# Antibody mutations at the surface of an FHA domain-containing protein

The target is an FHA domain-containing protein from Eubacteriales, or possibly one domain of it: MNIDIVKTKEYYNSLSSDMLCDCDYCKLYYVKSRKEFPKLALWLDKYGVDIEKPFEVISLEPDDNGMLDYIGVQYIVFGNFKNDNSYYVGDFNIKIADSHPDTGISEEHFVLEVIPRSSMKLYIKG

The starting binder is an antibody Fv: VH: EVQLVQSGAEVKKPGESLKISCKGSGYGFDFNRLGWVRQMPGKGLEWMGYIGRRNGVTRYSEKFKVQVTISADKSISTAYLQWSSLKASDTAMYYCARDYSRRQGLNILDVWGQGTLVTVSS VL: DIVMTQTPLSLSVTPGQPASISCRSSQSLQYFRGYYALHWYLQKPGQSPQLLIYEASKRFSGVPDRFSGSGSGTDFTLKISRVEAEDVGVYYCMQSLQPPPTFGQGTKVEIK

Modelled complex:
Amino acid sequence: MNIDIVKTKEYYNSLSSDMLCDCDYCKLYYVKSRKEFPKLALWLDKYGVDIEKPFEVISLEPDDNGMLDYIGVQYIVFGNFKNDNSYYVGDFNIKIADSHPDTGISEEHFVLEVIPRSSMKLYIKG
Amino acid sequence: EVQLVQSGAEVKKPGESLKISCKGSGYGFDFNRLGWVRQMPGKGLEWMGYIGRRNGVTRYSEKFKVQVTISADKSISTAYLQWSSLKASDTAMYYCARDYSRRQGLNILDVWGQGTLVTVSS
Amino acid sequence: DIVMTQTPLSLSVTPGQPASISCRSSQSLQYFRGYYALHWYLQKPGQSPQLLIYEASKRFSGVPDRFSGSGSGTDFTLKISRVEAEDVGVYYCMQSLQPPPTFGQGTKVEIK
């Protein structure tokens, strides 16, 4: 991967809370992900990516105990990639997304996809 | 209840300008995008374009990008669809719709306005 | 542009009988493994369109469970297990994977 860390960090710094999805499942991830997944957060921070500002969050419905199971999270990264290797960060597999919604970004970029190897669960607090 | 409320029906002549509006209302109203959809009489639905909340950026279907202008007020609480010179072929129902999906990059149109009928005839 | 093709374009159904509407896209609508950017809308007579099914198979809030969506890749189906009088109208599929979002031609469902 050939990452433009400066541009990526500038992009995430420019995102305000009113530019993010306001659904309960997205908001839960925004609020809790950094504290609950610190190894992932640190890895993403290295490349200028804010864990709390994902492009897409894919979750299952809550279970009977109020736990949301996130099966995938996607992040915008500026730059390009020259290989399709996977990366492992704690309990997460990180790769270039094979498919994703249109990002609306004209500058050179790609989408990272974070997939839990076992689980990525957050408790819904009332 | 969240709603999109559109301006009333318009009867116009070819060559006239027109600006119609779409305002979000209701407790907790929000959106990622506000889009416009055309339905010609007796025909299907056509996506025209949207204005995004994140950066106020407009995006158009190629078919419409020189035909109309999409805009919003300063707070982006009201979106507008505007023609500088109407044609008879612009006669249609125009809907606004919001995209407020759990997936930031998807266009899932979950709330629709009541529609604005625009009639352009000589 | 991604072309969305619906079949049939018109459907007359005896009340209480099932109905099935097909939607085919000119290319895959997958945006994440097992997830598809395909949505179904109903436009009842004289009304605005309303969302029924999103992401191919998920029922929108308040939609009766007699409506179901299925499919993958390029082929998708909307089923109504028991058609009721309130289900009449025009059904549209829509892709949202690539701009511009595009609709199918519509399928008019009538009660006979």

Binder residues are marked HC (heavy chain) or LC (light chain) and numbered sequentially along each chain. Unmarked residues belong to the target. All structures and binding outcomes here are computed, and none is measured.

The site spans a helix-and-loop region from D18 to Y30, strands bearing E56, I58 and I71, and a loop from S99 to G104. It mixes acidic side chains with nonpolar patches.

## Trial 1: LC Y31F and LC P99V

True or false: these mutations weaken predicted binding.

Prediction: False, it becomes far stronger. This variant is now the parent sequence, the best so far and the basis for comparison.

In CDR-L1, LC F31 keeps the tyrosine's packing against H100 and P101 and adds a backbone hydrogen bond to Q74. In CDR-L3, LC P99 rests against D102, whereas LC V99 bonds to it through its backbone, plausibly using the amide hydrogen that proline lacks. HC R103 also gains a hydrogen bond to the V57 backbone. Neither mutation can be credited alone.

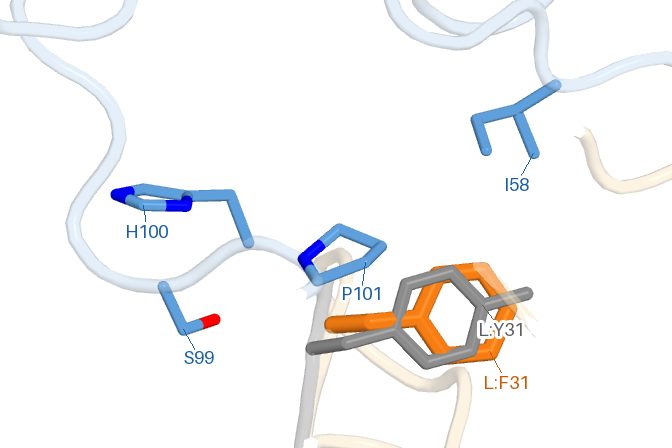
LC Y31F is shown with I58, S99, H100 and P101, the old side chain gray, the new one orange and target residues blue. These views use one predicted model apiece and draw its polar contacts as dashes; a bond that most other predictions lack is treated as absent in the text.

## Trial 2: HC R54K and LC F32M

Does the modelled antibody bind better with this pair?

Prediction: No, far worse. The parent sequence stays.

HC R54 in CDR-H2 packs against M19 and forms a salt bridge with D22; lysine keeps the charge but meets only D18. LC F32 in CDR-L1 covers I58, I71, G72 and E113, while methionine trades I71 and E113 for V73 and Q74. Losing either the salt bridge or the ring's fit could be costly.

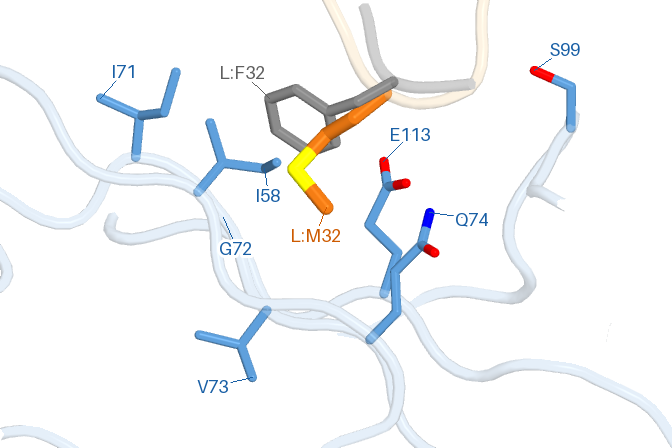
LC F32M is shown with I58, I71, G72, V73, Q74 and E113.

## Trial 3: HC Y100K and HC R102Y

Is this variant predicted to be the better binder?

Prediction: No, it is worse and is set aside.

In CDR-H3, HC Y100 has no stable target contact, and lysine gains a salt bridge with D22. However, HC R102 lies against C23 and Y25, hydrogen-bonds to S59 and pairs with E61, while tyrosine only grazes C21. The new charge pair apparently cannot repay those losses.

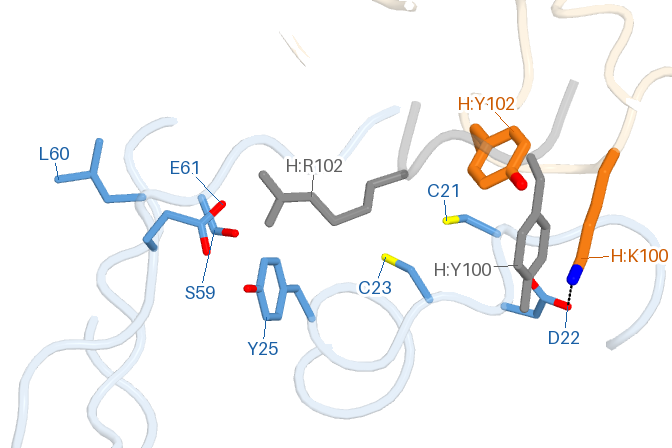
HC R102Y and HC Y100K appear with C21, D22, Y25, S59 and E61.

## Trial 4: HC R59P and HC Q104V

True or false: this pair lowers predicted affinity.

Prediction: True, by a large margin. Neither mutation is kept.

Proline removes the salt bridge from HC R59 in CDR-H2 to D102 and just brushes P101. HC Q104 in CDR-H3 hydrogen-bonds to the P54 and F55 backbones and, through its own backbone, to E56. Valine, lacking a polar side chain, sits against I58 and S59 in a shifted pose. The lost polar anchors probably matter.

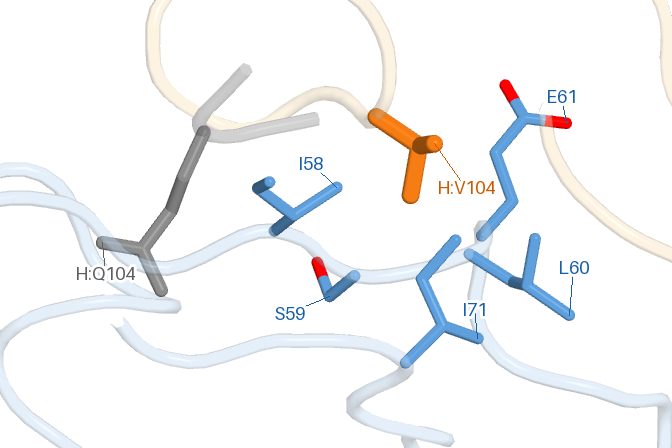
HC Q104V appears with I58 and S59, with the old binder overlaid on the new pose.

## Trial 5: HC L106F and LC F32L

Does predicted binding improve with these mutations?

Prediction: No, it is much worse. The parent sequence is unchanged.

HC L106 in CDR-H3 rests on P101, whereas the bulkier phenylalanine only skims E56. LC L32 retains the partners of LC F32 and adds I115, so its contacts alone do not explain the drop. Elsewhere, HC R102 leaves C23 and LC Q30 loses a hydrogen bond to S99, suggesting a wider disturbance.

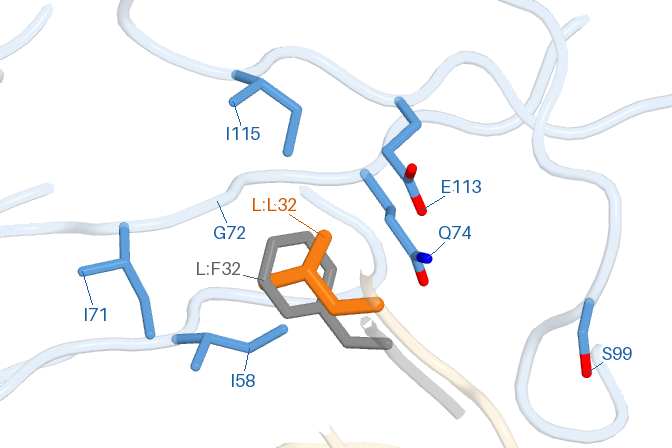
LC F32L is shown with I58, I71, G72, E113 and I115.

## Trial 6: HC R59F and HC R102L

Is this variant expected to outperform the parent sequence?

Prediction: No, it does far worse and is dropped.

HC F59 gives up the salt bridge with D102 and scarcely reaches G104. HC L102 still packs against Y25 but loses C23, S59 and E61. Nonpolar side chains cannot pair with the target's carboxylates, a likely reason for the decline.

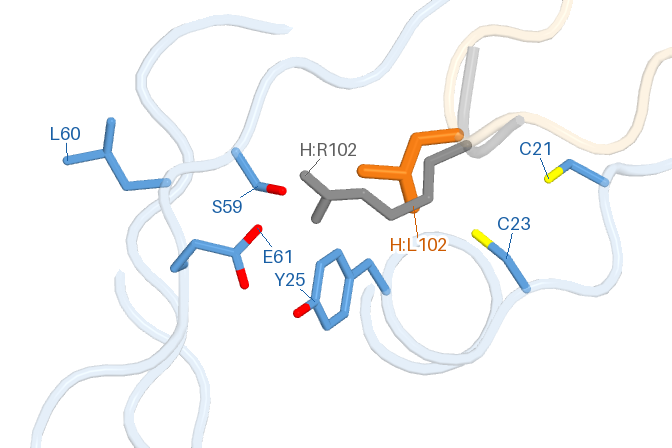
HC R102L is shown with C23, Y25, S59 and E61.

## Trial 7: LC Q30N and LC L97F

True or false: these mutations make a weaker predicted binder.

Prediction: True, it is weaker. The parent sequence stands.

The shorter LC N30 keeps its backbone hydrogen bond to S99 but loses the side-chain one. LC L97 in CDR-L3 bonds backbone to backbone with D102; phenylalanine instead leans on H100 and P101. The pose shifts, and new CDR-H2 bonds to D22 seem not to offset lost CDR-H3 bonds to E56 and V57.

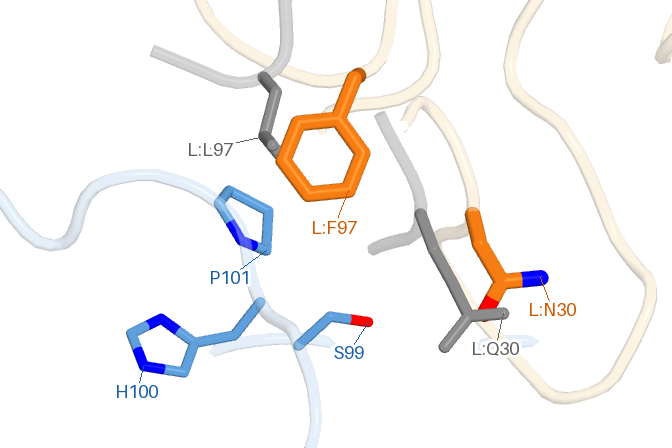
LC L97F and LC Q30N appear with S99, H100 and P101.

## Trial 8: HC R54G and LC F31S

Does this pair improve computed binding?

Prediction: No, it is far worse, and both mutations are discarded.

In the parent sequence, HC R54 engages M19 and D22, and LC F31 packs against H100 and P101. The variant cannot be placed reliably, so its contacts are unknown. Glycine and serine presumably offer too little to replace a charged group and an aromatic ring.

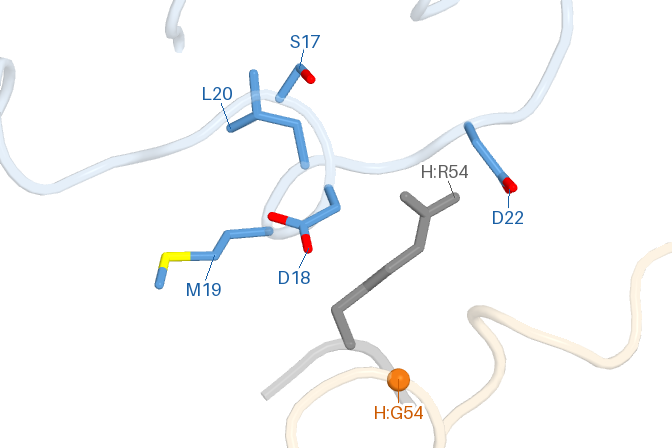
HC R54G, overlaid on the earlier design's pose, appears with D18, M19 and D22.

## Trial 9: HC L106Y and LC F32Y

Is the double tyrosine variant predicted to bind better?

Prediction: No, much worse. It is not carried forward.

HC L106 normally meets P101, and LC F32 covers the patch around I58 and I71. Tyrosine adds bulk and a hydroxyl that may be hard to bury at either spot. Without a dependable pose for the variant, this explanation remains tentative.

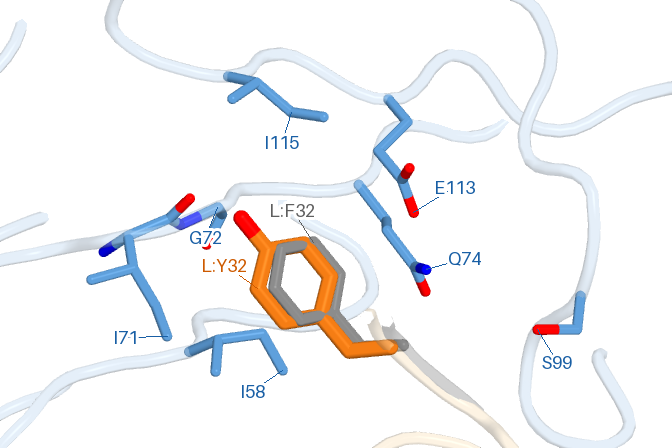
LC F32Y, placed in the earlier design's pose, appears with I58, I71, G72 and E113.

## Trial 10: HC N32G and HC R54W

True or false: modelled binding weakens with this pair.

Prediction: True, it weakens. The parent sequence is retained.

HC N32 in CDR-H1 only brushes D22, and glycine makes no lasting contact. HC W54 preserves packing against M19 but loses arginine's packing and salt bridge with D22. Reduced engagement of that aspartate is a plausible cause.

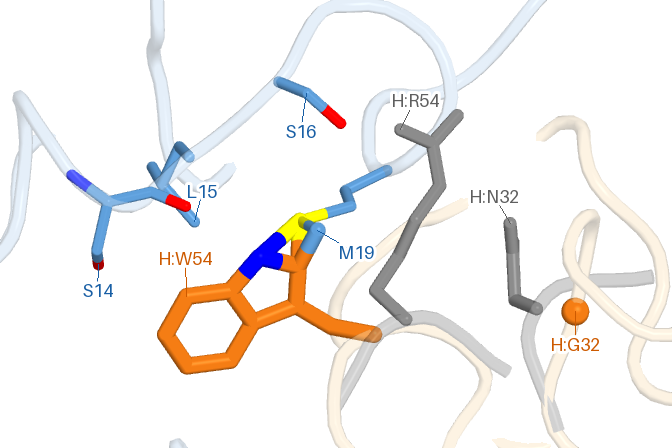
HC R54W and HC N32G appear with S14, L15, S16 and M19, with the old binder overlaid on the new pose.

## Trial 11: HC L106I and LC F31L

Does the modelled antibody bind better with these mutations?

Prediction: Yes, better. This variant becomes the parent sequence.

HC I106 loses leucine's contact with P101. LC L31 keeps H100 and reaches I58, giving up P101 and the bond to Q74. As the pose shifts, HC N32 meets C23 and HC N55 meets D22, while CDR-H3 loses hydrogen bonds to E56 and V57. These mixed changes do not clearly explain the gain.

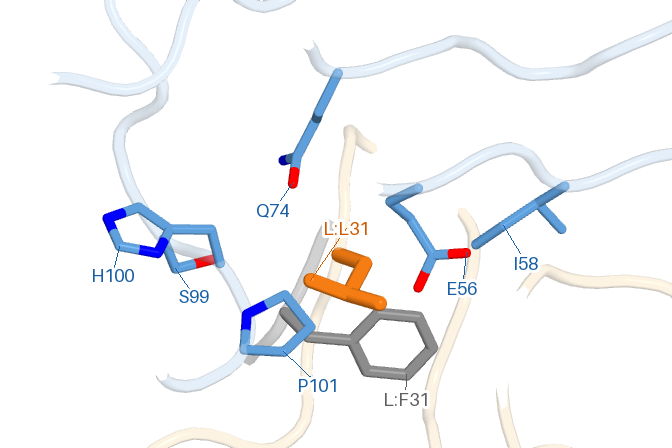
LC F31L is shown with I58, Q74, H100 and P101.

## Trial 12: HC S101T and LC L31H

Is this variant predicted to be the stronger binder?

Prediction: No, it is far weaker and is set aside.

In the parent sequence, HC S101 in CDR-H3 sits against C23, and LC L31 against I58 and H100. Threonine's branch might crowd the loop, and polar histidine might suit I58 poorly. No trustworthy pose is available to check either idea.

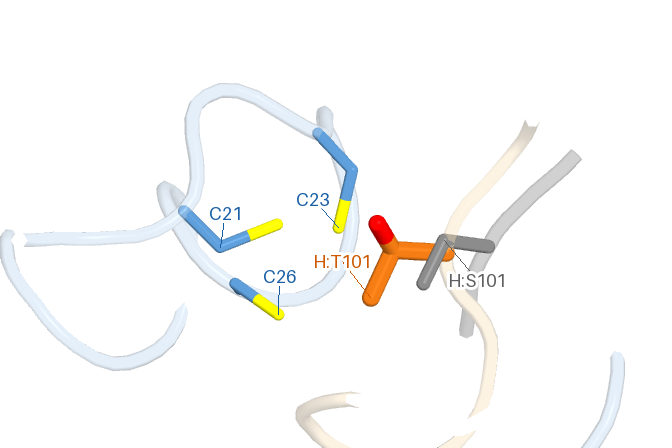
HC S101T, overlaid on the earlier design's pose, appears with C21, C23 and C26.

## Trial 13: HC N55D and LC L97G

True or false: this pair reduces expected affinity.

Prediction: True, sharply. Neither mutation is kept.

HC N55 in CDR-H2 lies against D22, so aspartate could bring like charges together. LC L97 only grazes P101, but glycine could loosen CDR-L3. Both are inferences, since the variant's placement is uncertain.

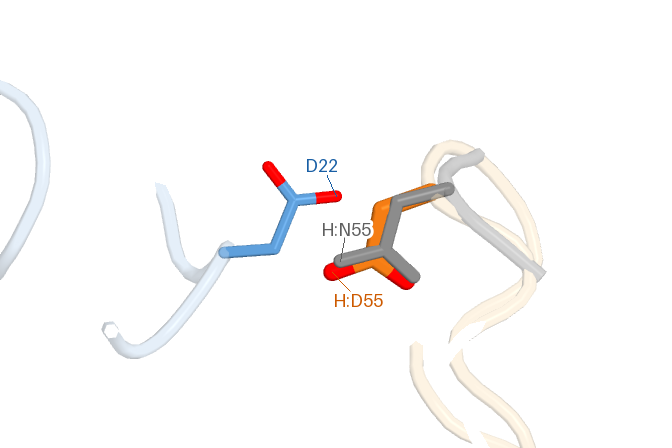
HC N55D, placed in the earlier design's pose, appears with D22.

## Trial 14: HC S101P and LC L31F

Does predicted binding improve with this pair?

Prediction: Yes, it improves. Both mutations enter the parent sequence.

HC P101 exchanges serine's packing against C23 for light touches along C21, D22 and C23, and may stiffen CDR-H3. The restored LC F31 leaves I58, keeps H100, and regains P101 and the backbone bond to Q74. The pose shifts: HC R59 pairs with D102, and HC R54 moves away from the like-charged K27 and meets D18. Either mutation or both may be responsible.

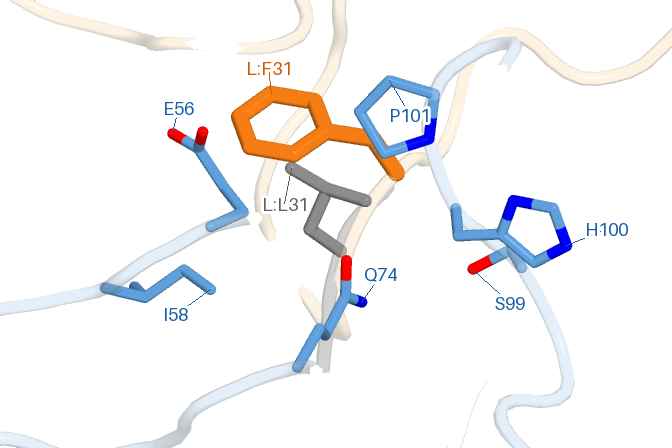
LC L31F is shown with I58, Q74, H100 and P101.

## Trial 15: HC R54K and HC N55S

Is this variant predicted to be the better binder?

Prediction: No, it is comparable, so the parent sequence stays.

HC K54 packs against D18 just as arginine does. Unlike in trial 2, there is no salt bridge with D22 to lose, which may explain the tolerance. HC S55 trades packing against M19 for a backbone hydrogen bond to D18, and HC P101 gains a backbone bond with D22, without a clear net benefit.

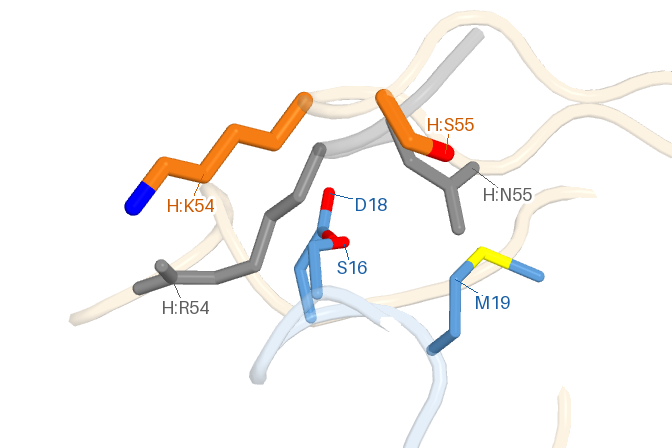
HC N55S and HC R54K appear with S16, D18 and M19.

## Trial 16: HC P101I and LC F32Y

True or false: these mutations weaken computed binding.

Prediction: True, greatly. The parent sequence is unchanged.

Isoleucine removes proline's backbone constraint beside C21, D22 and C23, while tyrosine adds a hydroxyl to the ring covering I58 and I71. No reliable pose emerges. Trial 9 shares both LC F32Y and this result, which casts suspicion on the hydroxyl without isolating it.

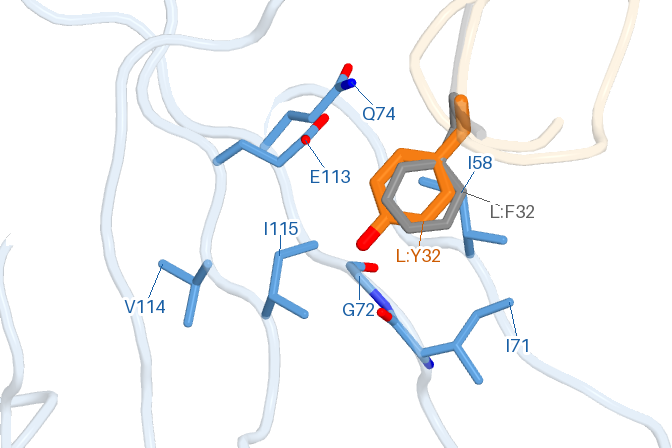
LC F32Y, overlaid on the earlier design's pose, appears with I58, I71, G72 and E113.

## The design with HC S101P, HC L106I, LC Y31F and LC P99V

The best design overall comes from trial 14: VH: EVQLVQSGAEVKKPGESLKISCKGSGYGFDFNRLGWVRQMPGKGLEWMGYIGRRNGVTRYSEKFKVQVTISADKSISTAYLQWSSLKASDTAMYYCARDYPRRQGINILDVWGQGTLVTVSS VL: DIVMTQTPLSLSVTPGQPASISCRSSQSLQFFRGYYALHWYLQKPGQSPQLLIYEASKRFSGVPDRFSGSGSGTDFTLKISRVEAEDVGVYYCMQSLQVPPTFGQGTKVEIK

It is predicted to bind far better than the starting antibody, and its interface is modelled with confidence.

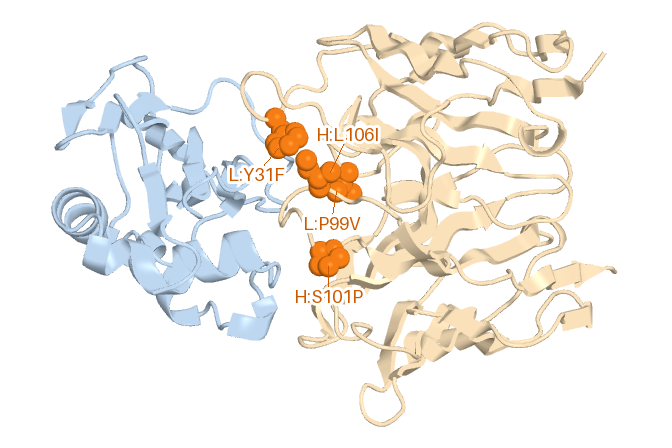
The whole final complex shows the target in pale blue, the binder in pale orange and side chains that differ from the start as orange spheres.

## What this target wants from a binder

Because the mutations come in pairs, preferences at single positions are inferred. On the light chain, the predictions favor nonpolar packing: LC F32 over I58 and I71, and phenylalanine or leucine at LC 31 beside H100. Hydrogen bonds accompany it, from LC Q30 to S99 and from the backbones of LC L97 and LC V99 to D102.

On the heavy chain, they favor charged and polar anchors. HC R59 pairs with D102, HC R103 pairs with E56, HC Q104 bonds to the backbone at C21, P54 and F55, and HC R102 lies along Y25. Proline suits HC 101 and isoleucine suits HC 106, while HC 54 and HC 55 tolerate lysine and serine together in the final design.

The predictions favor avoiding methionine, leucine or tyrosine at LC 32, polar residues at LC 31, and aromatics at HC 106. They also argue against acidic side chains beside D22 and against removing the charge or polarity of HC R59, HC R102 and HC Q104.